The target is a RelE/ParE family toxin from a type II toxin-antitoxin system of Aliihoeflea, or possibly one domain of it.

Target sequence: MELDIFVAPAARDDLDNAARYLAQRNPQAAISLFQQFDHLVDLIRARPFMGPAVASIKFIDMRKATMPPYVVYYRVTESAIEIARILHHARESERQKL

The starting design is a 78-residue minibinder: GIEIKLKKGELGEPYAVVEIYDNGEFIAQIFVVPDVKNPEPEYYSDDKEEVDKILEENKEEIKEAVKKAYELVEEALQ

A model of the two together, with the target as the first chain:
């Protein structure tokens, strides 16, 4: 079963920011980021529930999948998989603090 | 079985993957990175209840593998 993939504006911004950061240091790393993202999206499309659910009151039905050093946050609806955010794991750790 | 693979990110940063197999079938993996505590498994089977059962049955072995993975990553950072 394959659902449509929707990359939210915030996630598109996240990906662009990550790519810019990497390109300044190693242009091939930016290219590899997009390739890794495409690969991870393919994995999620094949197995929408592969990522563990995010334990947060704020993000109902949110799941996460790792693309080191980033974590991709997504949710699965009846018709689509929405990629909501793409955050560096260090910032993900800070956001889990309460 | 459990396998530990040490890898490098695109900027050379080390991380590890703990791969979990049941009867030769890849069922889950755990990414181990230096800044994340209590990493959680990512499933490669649609039968979540069965994967949860296998992970619980092998929880001590998995904890040991994750600990070893952190040690490998820390050594690679030096």

The site centres on the target's strand residue T66 and the nearby loop prolines P68 and P69. Around them lie a helical face bearing A29 and S32, a loop with R47, M50 and P52, and H89 in another helix.

All structures and binding changes here are computed by a model, not measured. Each round alters the running best, which begins as the starting design. Changes always name binder residues.

## Round 1: E13Q

Does the E13Q variant bind more tightly or more loosely than the running best?

Prediction: More loosely.

The binder's loop residue E13 only grazes the target's P69. Glutamine keeps its size and removes its charge, yet the model cannot place the variant reliably. So light a contact does not explain the loss, and the change is dropped.

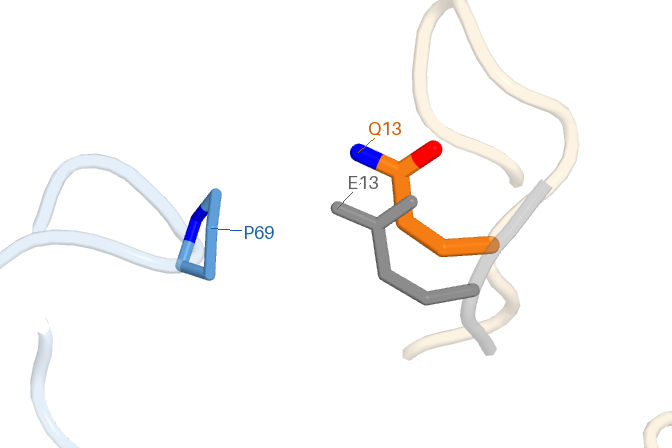
E13Q beside the target's P69, with the old side chain gray, the new one orange and target residues blue. These views use one predicted model apiece and draw its polar contacts as dashes; the text goes by what most predictions agree on, which may be fewer bonds.

## Round 2: E42N

Does the binder bind better with E42N?

Prediction: No, worse.

From a binder loop, E42 rests against the target's A65 and T66 and hydrogen bonds to T66, including its backbone. Asparagine is shorter and neutral, and may be unable to make those bonds. Its variant has no dependable pose, so E42 stays.

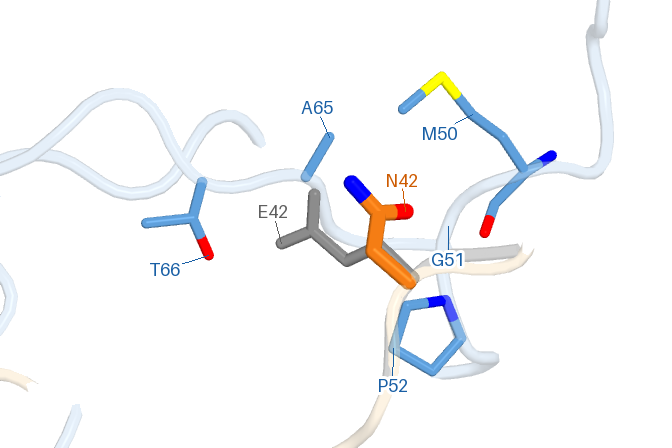
E42N laid onto the earlier pose, near the target's M50, P52, A65 and T66.

## Round 3: V33M

Does the V33M variant hold onto the target as well as before?

Prediction: Yes, and far better.

In its binder loop, V33 reaches only the target's H89. Methionine keeps that contact and extends to T66, P68 and P69. Its long, flexible, nonpolar side chain probably covers surface that valine is too short to reach. The binder's Y44 also gains contact with the target's L43. V33M joins the running best.

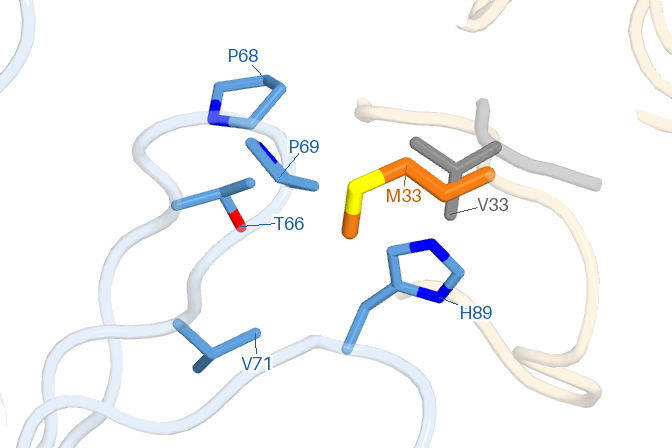
V33M among the target's T66, P68, P69, V71 and H89.

## Round 4: F31Q

Is binding tighter or looser with F31Q?

Prediction: Looser.

F31, on the binder's third strand, lies against the target's T66 and P68. Glutamine touches both and adds a hydrogen bond to the T66 backbone, but the binder's E42 loses its packing against A65 and T66. The new bond apparently cannot make up for a flat ring against proline. F31 stays.

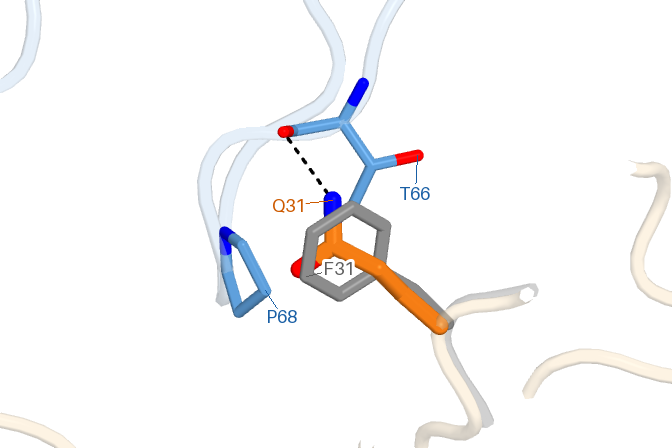
F31Q beside the target's T66 and P68.

## Round 5: E13I, M33E and E42Y

Do E13I, M33E and E42Y together improve binding?

Prediction: No, they make it far worse.

No trustworthy pose emerges. Isoleucine removes a charge near the target's P69, glutamate puts one where M33 covers the prolines, and tyrosine replaces the binder's hydrogen-bonding E42 with a bulky ring. Any of these could hurt, and all are discarded.

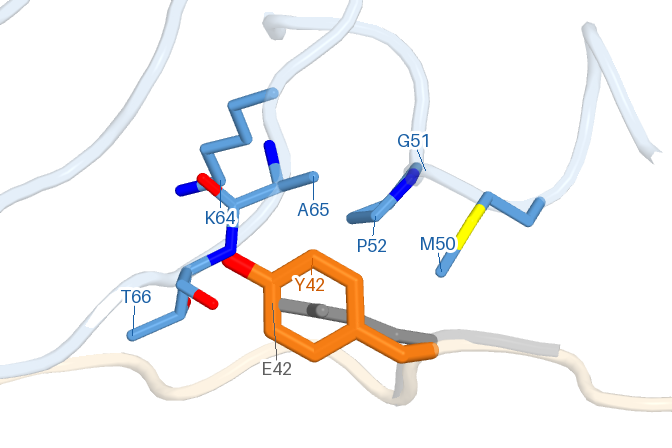
E42Y laid onto the earlier pose, near the target's M50, P52, K64, A65 and T66.

## Round 6: Y15G

Does the binder keep its grip with Y15G?

Prediction: No, it holds on far less well.

Y15, on the binder's second strand, leans against the target's P68. Glycine removes the side chain and also tends to destabilize strands, so both the contact and the fold may suffer. The model finds no convincing pose, and Y15 is retained.

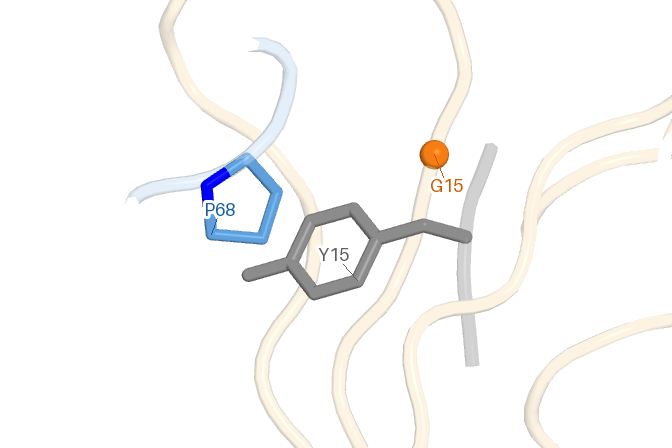
Y15G beside the target's P68.

## Round 7: E42Q

Does E42Q tighten or loosen binding?

Prediction: It loosens it.

Glutamine matches glutamate's reach, still touching the target's A65 and T66 and bonding to the T66 backbone. The other hydrogen bond to T66 disappears. Taken with E42N, this suggests that length alone is not enough and that the carboxylate matters. E42 remains.

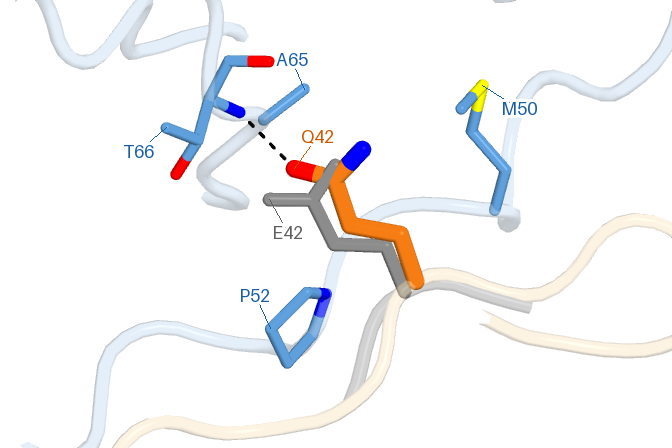
E42Q near the target's M50, P52, A65 and T66.

## Round 8: Y44L

Does the binder bind better with Y44L?

Prediction: Yes, better.

The binder's loop residue Y44 sits against the target's L43 and M50. Leucine gives up that packing in this structure, and a hydrogen bond involving the backbone forms with the target's R47. A smaller side chain may let the loop settle more favorably. Y44L is carried forward.

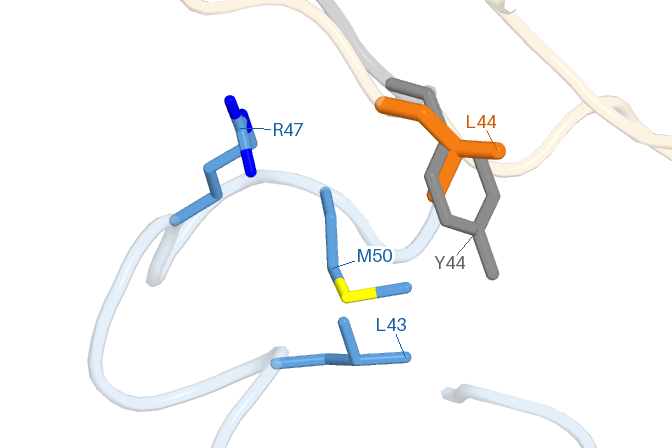
Y44L near the target's L43, R47 and M50.

## Round 9: P41I

Does the P41I variant hold on as well as before?

Prediction: No, less well.

Proline and isoleucine alike only skim the target's M50 and P52. Elsewhere, the binder's N38 gains a backbone hydrogen bond with the target's Q96, while the binder's E40 comes close to the like-charged E92 of the target. That repulsion, or the loss of proline's stiffness in this loop, could be the cost. P41 stays.

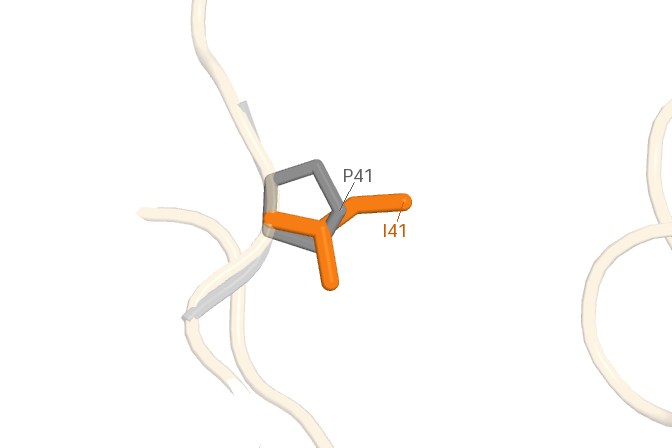
P41I, with no target residue close enough to be drawn.

## Round 10: E10D

Does the E10D variant bind more tightly or more loosely?

Prediction: Neither; it binds about as well.

E10, on the binder's first strand, touches the target's A29 and S32 and hydrogen bonds to S32. The shorter aspartate loses the packing against S32, keeps the bond and adds one to Q36. The trade seems even, and the running best is unchanged.

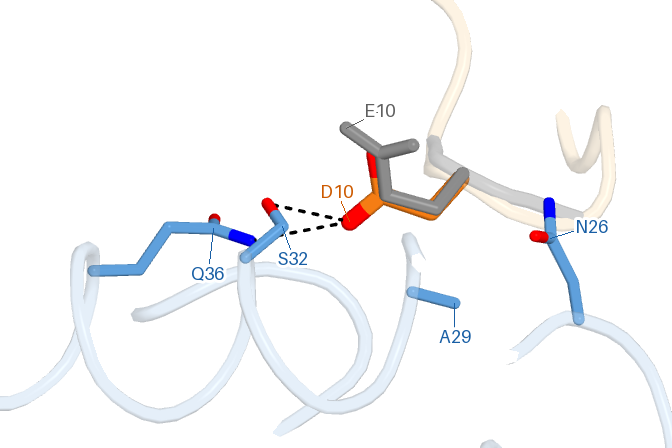
E10D near the target's N26, A29, S32 and Q36.

## Round 11: F31N

Is binding better with F31N?

Prediction: No, far worse.

Asparagine still touches the target's T66 and P68, so the identity of the neighbours does not explain the drop. A small polar amide probably covers them much less fully than phenylalanine does, and it lacks the backbone bond that glutamine makes. F31 is kept.

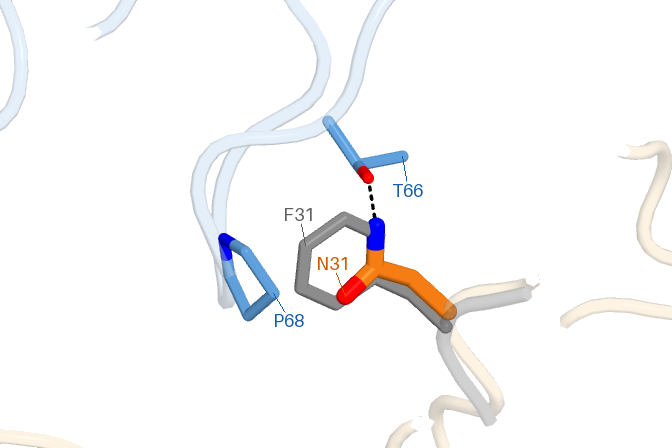
F31N beside the target's T66 and P68.

## Round 12: E10Y, L11I and P34V

With E10Y, L11I and P34V, does the binder hold on as well as before?

Prediction: Yes, and even better.

Y10 keeps no lasting contact with the target. The binder's loop position 11 switches partners: leucine meets the target's L22 and R25, whereas isoleucine meets A29, S32, Q36 and P69. V34, like the proline it replaces, only brushes the target's H89.

Elsewhere, the binder's E13 gains hydrogen bonds to the target's H88 and H89, and the binder's D35 settles against A90. The loops seem to have reseated, though no single change can take the credit. All three enter the running best.

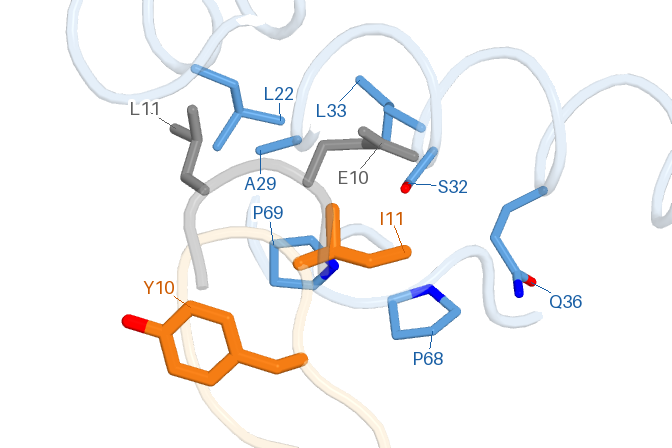
L11I and E10Y, with the old binder laid onto the new pose, near the target's L22, A29, S32, Q36 and P69.

## Round 13: F31Q, M33T and E42N

Do F31Q, M33T and E42N together make binding tighter or looser?

Prediction: Far looser.

All three original residues contact the target's T66, and E42 by now also touches M50. The variant loses a ring, a long nonpolar side chain and a carboxylate, and cannot be placed with confidence. F31Q and E42N each lower predicted binding alone, while the share of M33T is unknown. None is kept.

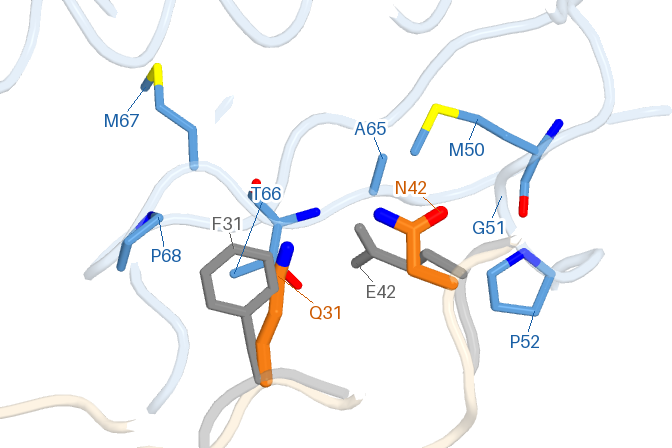
E42N and F31Q laid onto the earlier pose, near the target's M50, A65, T66 and P68.

## Round 14: F31H

Does the binder bind better with F31H?

Prediction: No, about the same.

Histidine keeps the contacts with the target's T66 and P68. It is polar, like glutamine and asparagine, but shares phenylalanine's flat aromatic shape, which suggests that the ring matters more here than oiliness. With no gain, F31 stays.

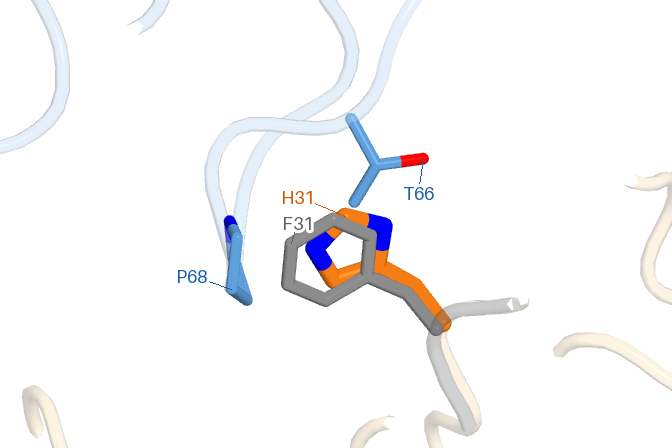
F31H beside the target's T66 and P68.

## Round 15: Y15R, D35E and S45V

Does the grip survive Y15R, D35E and S45V?

Prediction: No, it is far weaker.

Arginine replaces the ring against the target's P68, glutamate lengthens a loop residue lying against H89 and A90, and valine replaces a loop serine that hardly meets R47. The pose is unreliable. Losing Y15 is a plausible cause given round 6, but it is not isolated here. All three changes are dropped.

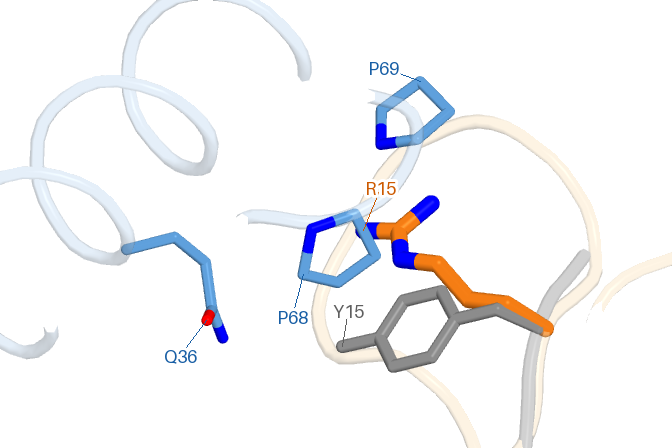
Y15R laid onto the earlier pose, near the target's Q36, P68 and P69.

## Round 16: F31Q

On the current running best, does F31Q tighten or loosen binding?

Prediction: It loosens it greatly.

Glutamine again touches the target's T66 and P68 and bonds to the T66 backbone, and the binder's Y15 gains a hydrogen bond to Q36. However, the binder's D35 loses its packing against H89 and A90, and its L44 loses a contact with L43 that the running best has by now. The ring may help seat the whole interface, and F31 remains.

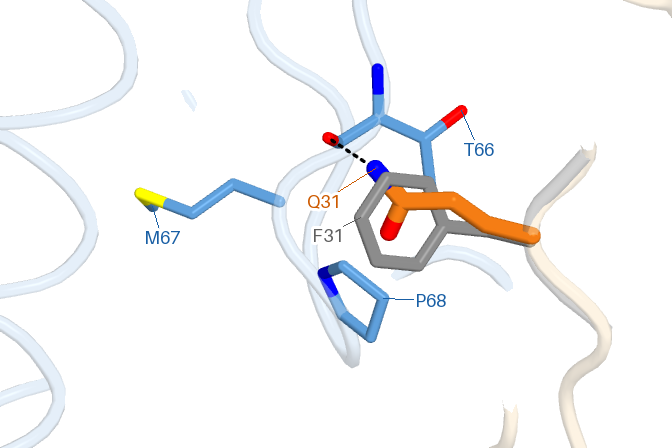
F31Q near the target's T66, M67 and P68.

## Round 17: E13M, Q29N and E40D

Is binding better with E13M, Q29N and E40D?

Prediction: No, far worse.

Methionine cannot reproduce the hydrogen bonds from E13 to the target's H88 and H89. Aspartate shortens the binder's loop residue E40, which now touches the target's P52 and forms a salt bridge with K64. Q29, on the binder's third strand, only grazes L43 and M50. Without a credible pose the blame cannot be divided, and all are discarded.

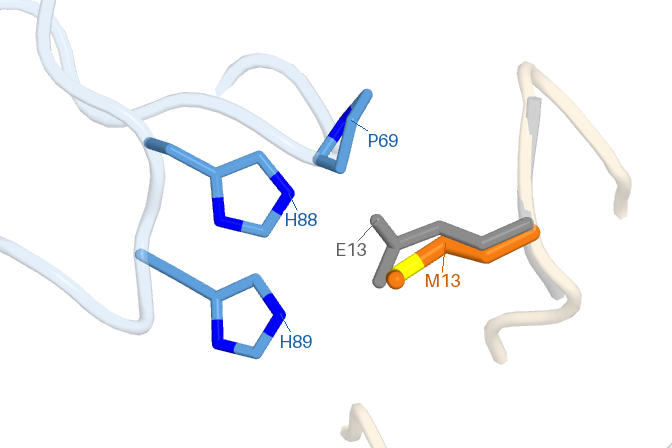
E13M near the target's P69, H88 and H89.

## Round 18: E13D

Does the E13D variant hold on as well as before?

Prediction: No, far less well.

Aspartate keeps the charge, the contact with the target's P69 and the bond to H88, but loses the bond to H89. The binder's E42 also parts from M50, and its L44 from L43. Glutamate's extra carbon seems necessary to span both histidines, so E13 stays.

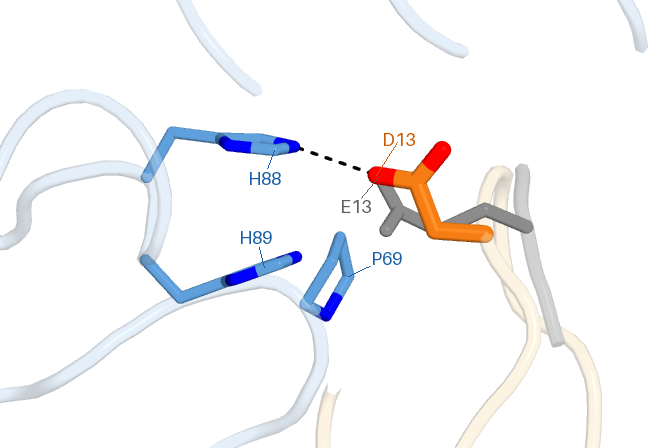
E13D near the target's P69, H88 and H89.

## What this target wants

The best design comes from round 12 and carries E10Y, L11I, V33M, P34V and Y44L. It is predicted to bind far better than the start, with a confidently modelled interface.

Final sequence: GIEIKLKKGYIGEPYAVVEIYDNGEFIAQIFVMVDVKNPEPEYLSDDKEEVDKILEENKEEIKEAVKKAYELVEEALQ

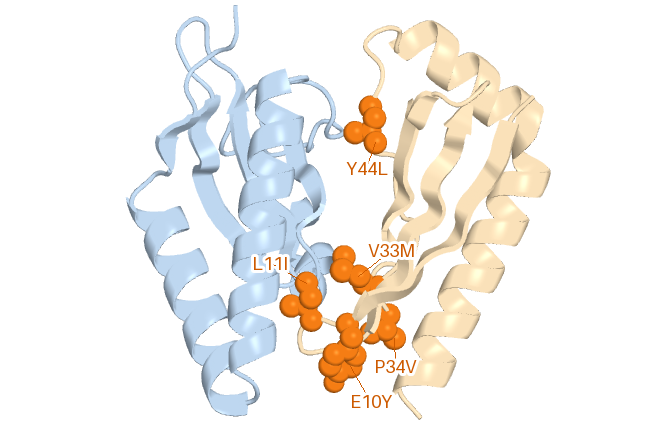
The final complex, with the target pale blue, the binder pale orange and side chains that differ from the start as orange spheres.

The predictions favor covering the target's T66, P68 and P69 with rings and nonpolar surface: tyrosine at binder position 15, phenylalanine or histidine at 31, and a long methionine at 33.

Around that centre they favor glutamate at binder position 42, bonding to T66, and at 13, bridging H88 and H89. Leucine is preferred to tyrosine at 44, by the target's L43 and R47, and proline to isoleucine at 41. The binder's I11 against the helical face and its E40 and D46 salt bridges to K64 and R47 complete the modelled interface, though none is tested alone.

The changes to avoid, by these predictions, are amides at 31, glycine at 15, and shortening or neutralizing the glutamates at 13 and 42. An added hydrogen bond is not favored when it costs the ring against P68.